# Fitting a minibinder to a helical face of a PRD protein

A surface that mixes nonpolar patches with charged side chains poses a chemical problem: a binder must cover the greasy parts without stranding the charges away from water or a partner. Here that surface belongs to a PRD domain-containing protein from Micromonosporaceae, and the binder is a helical miniprotein of 66 residues. Every structure and binding outcome below is computed, not measured.

Target sequence: MLKRSWYLPDTDWISQLPGAPKLDKDGQAVIARLAEMLSHRFPGDPALTVAATHVVLLAADYLGDTTSHHTRCHDLTEVARLICGLNLVQAHLTQTIQRIAMNTDARAYPGTVEVPAELLRAVTDSLSTAGVNSELLAAHLKEAHLLLRRREQ

Starting binder: DFEKEVRKLGKRLAKLFAENTDLLEELGITEDEFVDLFTKGVEERKKGRPNNPPYDFLFYSLYFYI

Backbone model:
């Protein structure tokens, strides 16, 4: 039976992939401290939201650099592992987009008065389309992963 | 057209899952049932509905079969 909840194991999911290299103790400590800081999800803090966005951007920038043609540091096993990780990141972003779309009630935007209903509907429609496109992106990433996995068999 | 392309993608995924994983056996579904669930999940998302069963299906399929 499929579960309804968005669930991750309480361990470093990406390091559980076959043959994943381990971070040193300093790297593990940084990840653990970040996880602890972000584990307090209520009440939301705009400064923490912005900080979390910056962390995602820094990590994404590194991933683009480390996979560039010029570095050529990664074999196909490592690429498959990265595709799985990217798929997990991408689906969390899709869930965030979906939650924003579901919360388009005028009361969900404090300090905003007289937001027209047609504007909220247009925003919701655009975010729902983004959600569909993001799920199709995830499906294509999984297809690539499974093609690489098939090759290893 | 968009719906046709979604179904084609679902068919390729169903075949890859069947050949390379136990996902379909664990769920007790056929490849055709996978395609129908996948297509329905995309359609429900397009409507902006809460999609717990279709969303959970897509999510489980996309994540937990590494």

Each step makes several swaps in the parent, the best design so far, and only an improved variant replaces it. Target residues are marked as such; all others are the binder's.

## Helices 3 and 4

Is predicted binding preserved in R45Y+Y55R? No, it is reduced, and no reliable pose emerges. In the parent, R45 on helix 3 forms a salt bridge with target E135, while Y55 on helix 4 rests on target W6. Tyrosine cannot supply that positive charge, which may explain the loss.

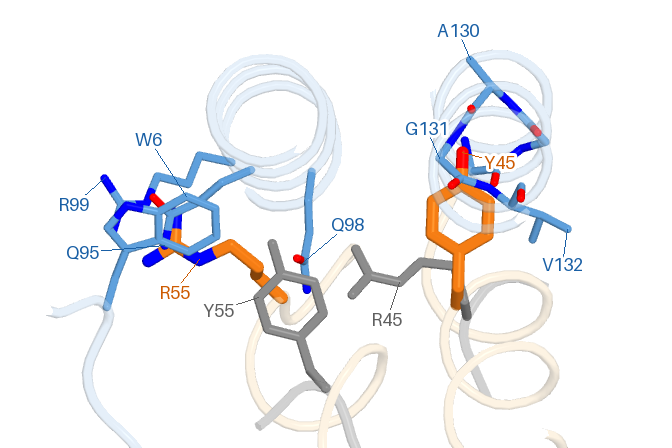
R45Y+Y55R laid onto the parent's pose near target W6, Q95 and V132, with old side chains gray, new ones orange and target residues blue. Only one of the repeated predictions is pictured each time, with dashes for its possible hydrogen bonds; some don't hold up in repeat predictions, and the text doesn't count them.

Does modelled binding drop with S61A+L62V+Y63L? No, it climbs, and this becomes the parent. The pose shifts, and L63 takes over target A138 and A139 from L62 while keeping the old tyrosine's contact with target A91. A61 and V62 only graze the target. Leucine plausibly suits this patch, since alanines leave room for a branched hydrocarbon.

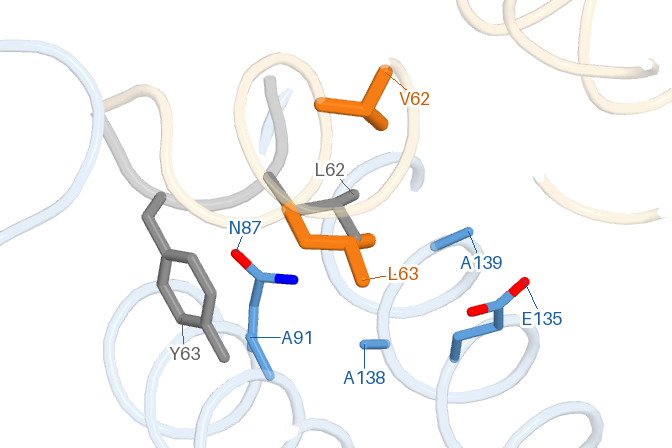
Y63L and L62V, with the old binder laid onto the new pose, near target A91, A138 and A139.

## Helix 1 and the loops

Is L13F+T21N+Y65F predicted to enhance affinity, reduce it or leave it alone? To reduce it sharply, leaving no dependable pose. L13 on helix 1 normally lies against target E143, loop residue T21 is marginal, and Y65 touches target W6. Phenylalanine could keep Y65's backbone hydrogen bond to target K142, so crowding at 13 is one suspect.

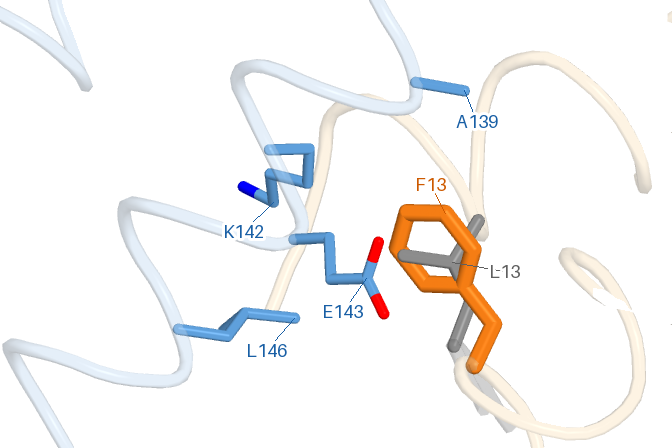
L13F beside target A139, K142, E143 and L146.

Would I regret ordering P50A+F59A+F64M? Probably; predicted binding gets far worse, with no convincing pose. The parent's loop residue P50 meets target M102. On helix 4, F59 covers target T94 and Q95, and F64 covers target Y7, A91 and H92. Removing both aromatic rings likely sacrifices much buried surface.

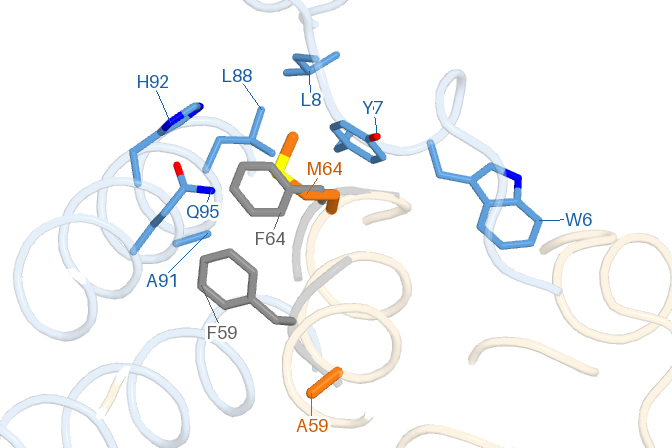
F64M and F59A laid onto the parent's pose near target Y7, A91, H92 and Q95.

How does L9E+F17N+L27K+I66L look for binding? Very poor in the prediction, which finds no clear pose. The parent sets L9 against target H140, F17 against target K142 and L146, L27 against target W6, and I66 against target Q16 and L88. Making the first three polar probably raises the cost of burying them.

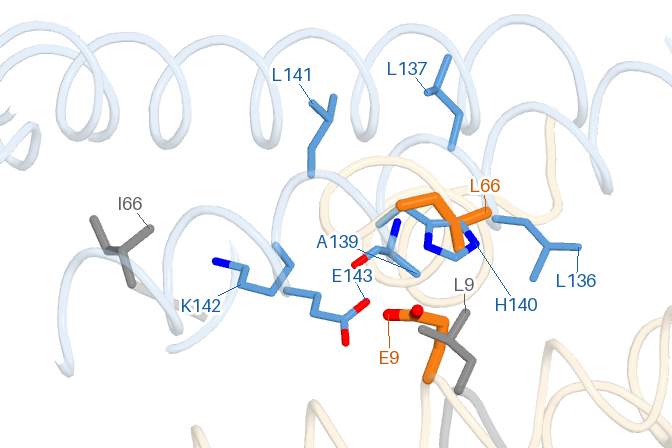
I66L and L9E laid onto the parent's pose near target A139, H140 and E143.

Does predicted binding survive F38M+G41L? No, it falls steeply and the pose becomes uncertain. Both sit on helix 3, where F38 presses on target A139 and G41 has no lasting contact. Flexible methionine may replace the ring badly, or leucine may not fit glycine's space.

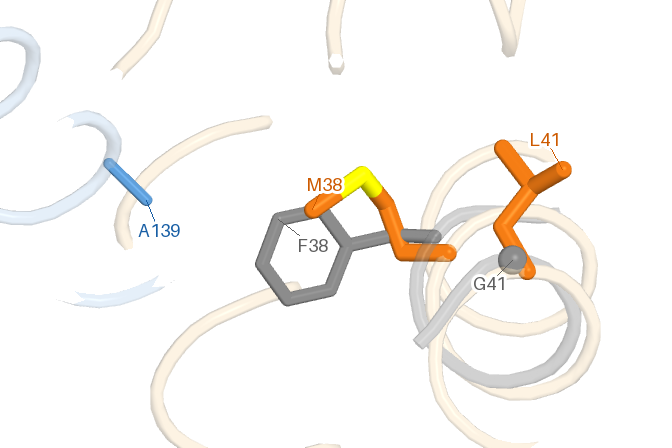
F38M and G41L laid onto the parent's pose near target A139.

Does computed binding fall with L9F+D22E+P50F+L58F? No, it rises, and all four swaps carry forward. F9 extends from target H140 to target A139 and E143. F50 keeps target M102 and adds target Q98, S128, G131 and V132, where small side chains plausibly leave room for a ring. Position 22 stays out of contact and 58 leaves target E135, so the broader packing at 9 and 50 is the likelier benefit.

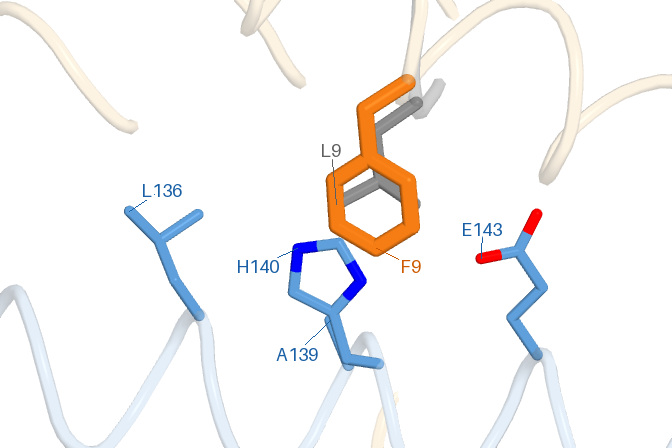
L9F beside target L136, A139, H140 and E143.

## Helix 4 and the charged contacts

Where does A61F+L63E+F64V fall for predicted affinity? It is strongly affinity-reducing, with no trustworthy pose. The parent's A61 touches target W6, L63 covers the alanine patch, and F64 spans target Y7, A91, H92 and Q95. Glutamate among alanines would lack a compensating charge, although the added bulk at 61 and the lost ring at 64 may also matter.

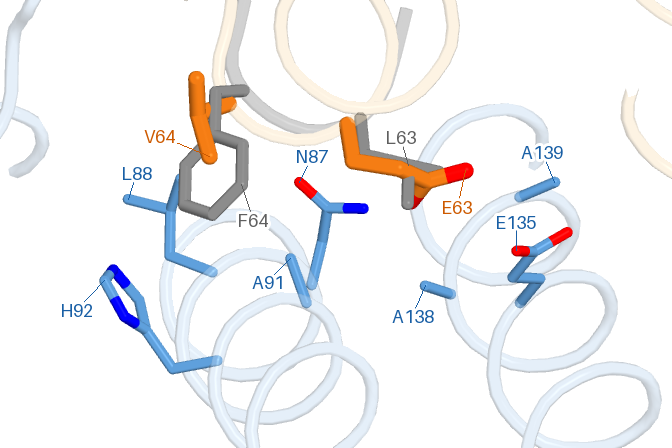
L63E and F64V near target A91, H92, A138 and A139.

Is R45L+F64D an order I would regret? Likely so; modelled binding is much worse and no firm pose remains. Leucine cannot keep R45's salt bridge with target E135, and aspartate puts charge where F64 packs around target A91. Either could be costly.

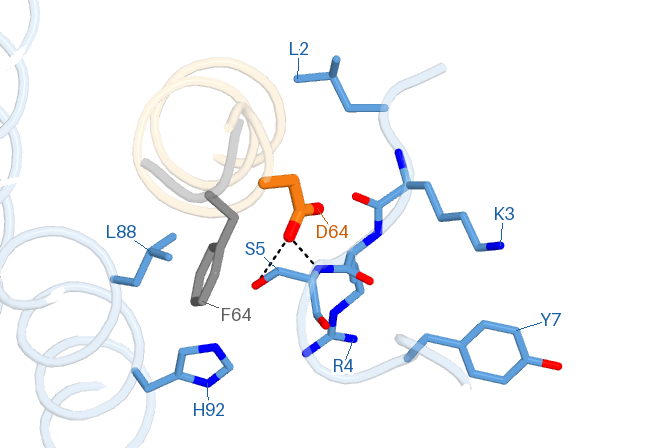
F64D near target Y7, L88 and H92.

What is the binding outlook for N20D+F57S? Promising: predicted binding improves, making this the parent. N20, at the end of helix 1, only rests against target R150, whereas D20 forms a salt bridge with it. S57 gives up F57's packing on target M1 and L2. The new charge pair may outweigh that loss.

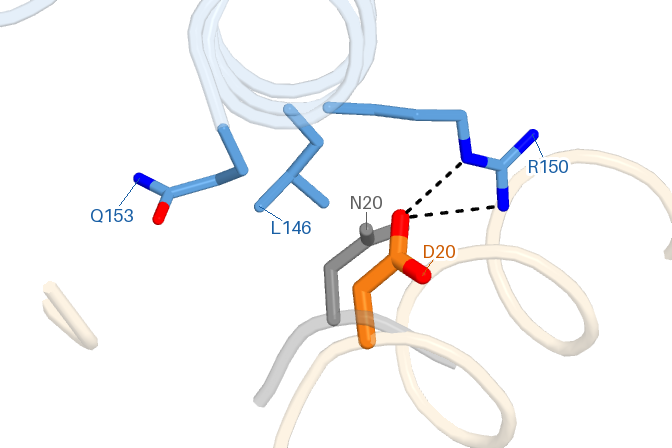
N20D beside target L146, R150 and Q153.

## Around the alanine patch and the position 50 loop

Is modelled binding maintained in F9L+L63F? No, it is reduced. L9 keeps target A139 and H140 but no longer reaches target E143. F63 leaves target A91 for target E135, suggesting that a ring sits differently on the alanine patch.

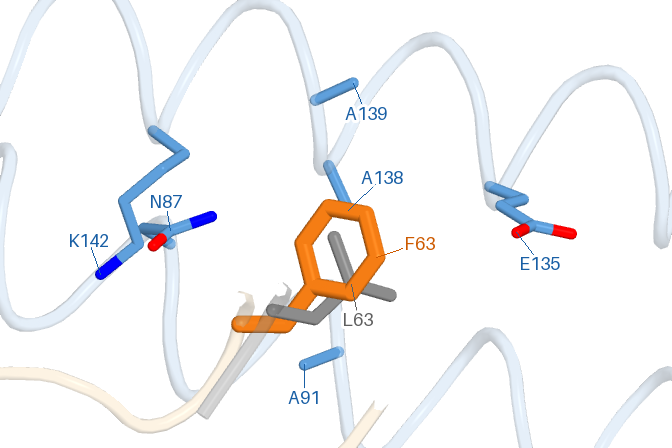
L63F near target A91, E135, A138 and A139.

Does F9M+F50Y+Y65W lower predicted binding? Yes, it drops. M9 also misses target E143. Y50 gains a hydrogen bond to target S128 but loses packing on target G131 and V132, while W65 trades target W6 for target H145, L146 and R149. The new contacts apparently do not repay the lost ones.

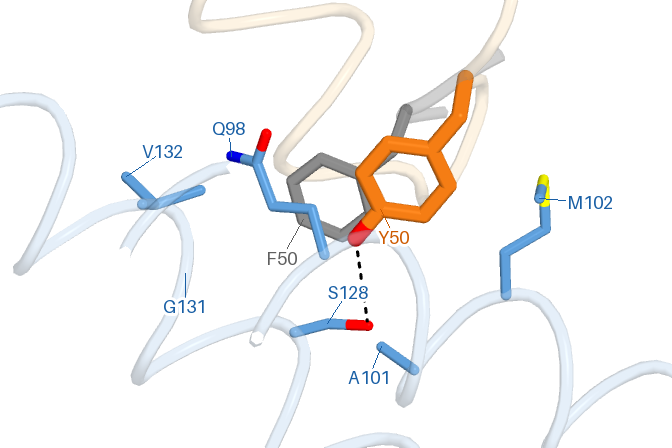
F50Y near target Q98, M102, S128, G131 and V132.

How should L23H+Y60I be classed for affinity? As heavily affinity-reducing in the model. Position 23 on helix 2 makes no stable contact either way. Y60 packs against target L2 and W6, but I60 only brushes target Y7, L8 and Q95. F50, N51 and L63 also lose contacts, hinting at a wider disturbance.

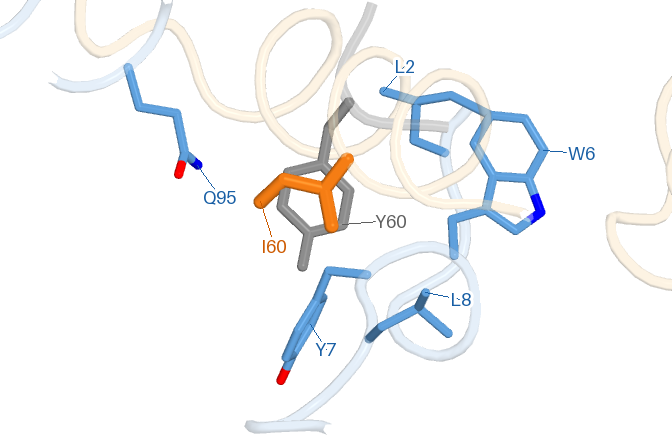
Y60I near target L2, W6, Y7, L8 and Q95.

Would ordering F9W+L63Y be a mistake? Probably; computed binding gets far worse. W9 retains only target H140, and Y63, like F63, leaves target A91 for target E135, despite gaining a backbone hydrogen bond to target K142. Both rings may be too large for their sites.

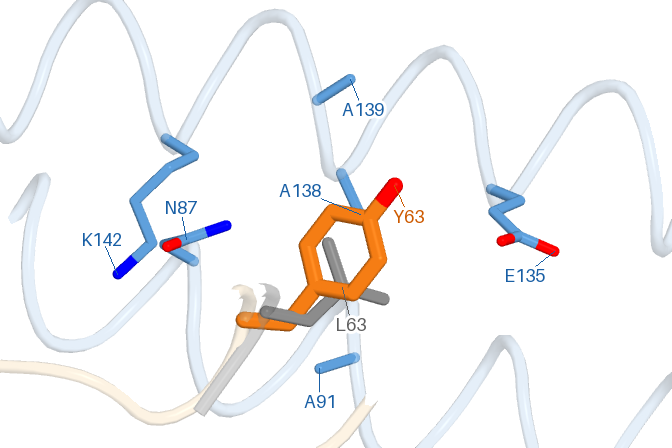
L63Y near target A91, E135, A138, A139 and K142.

How does L13K+F50T+Y60D+I66Q fare? Predicted binding deteriorates badly, without a credible pose. The parent has L13 on target E143, F50 around target M102, Y60 on target L2 and W6, and I66 on target W13. Lysine might pair with the glutamate, but stripping so much hydrophobic surface probably dominates.

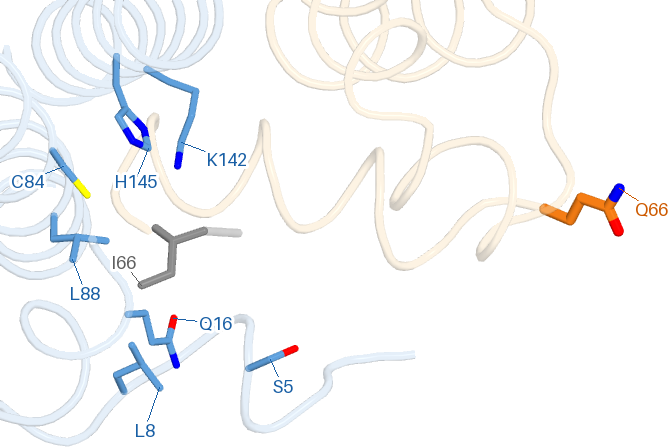
I66Q laid onto the parent's pose near target Q16, L88 and K142.

## The binder's surface and the interface edges

Does predicted binding hold in T21V+L23K+A61Y+F64T? No, it is greatly reduced and the pose is unresolved. T21 and L23 have little or no target contact. Tyrosine may crowd target W6 where A61 fits, and threonine is unlikely to match F64's reach across target A91, H92 and Q95.

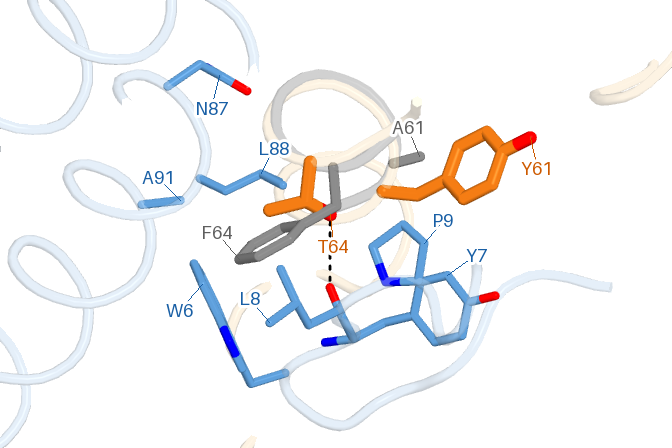
F64T and A61Y near target W6, Y7, L88 and A91.

Does modelled binding decline with K8E+P54K? No, it climbs, and the variant becomes the parent. Neither position, on helices 1 and 4 respectively, touches the target consistently before or after, so contacts do not explain the gain.

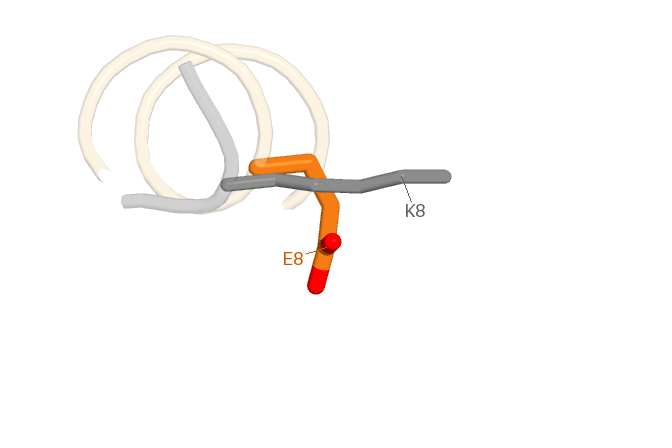
K8E, with no target residue close enough to be drawn.

Is L16I+F64L expected to raise, lower or preserve affinity? To lower it. I16 keeps target E143, L146 and L147 but loses target R150. L64 keeps target A91 while exchanging target H92 and Q95 for target W6 and L88. Side-chain shape seems to matter even when hydrophobicity is conserved.

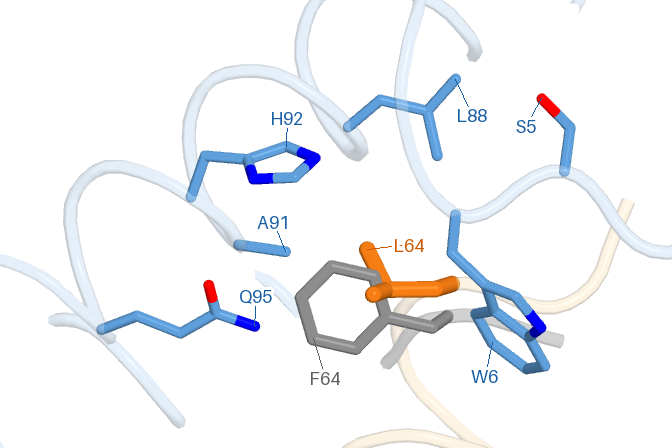
F64L near target W6, L88, A91, H92 and Q95.

## What the target asks of a binder

The best design carries S61A+L62V+Y63L, L9F+D22E+P50F+L58F, N20D+F57S and K8E+P54K. It has a confidently modelled interface and is predicted to bind far better than the start.

Final binder: DFEKEVREFGKRLAKLFAEDTELLEELGITEDEFVDLFTKGVEERKKGRFNNPKYDSFFYAVLFYI

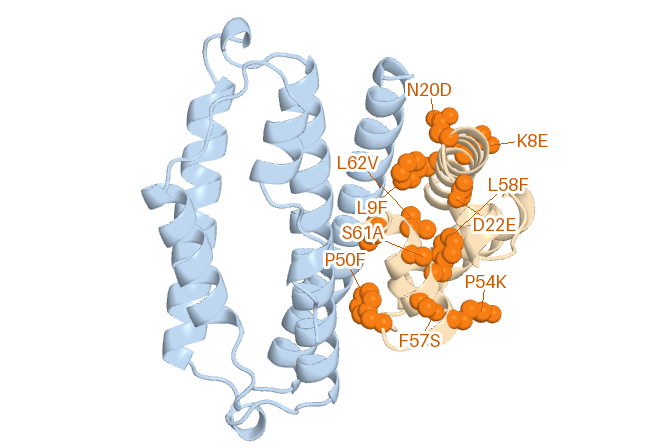
The final complex, with the target pale blue, the binder pale orange and side chains that differ from the start as orange spheres.

No swap is tested alone, so individual preferences remain inferences. The predictions favor phenylalanine at 9 across target A139, H140 and E143, at 50 between target M102 and V132, and at 64 over target A91, H92 and Q95. They favor leucine at 63 on target A91, A138 and A139, and retaining L13, L16, F17, F38 and Y60, with a small residue at 61.

They also favor complementary charges beside this packing: R45 for target E135, R12 for target E143, and E19 and D20 for target R150. They argue against polar or charged replacements in the hydrophobic contacts, rings at 63, tryptophan at 9, and giving up the phenylalanine at 64.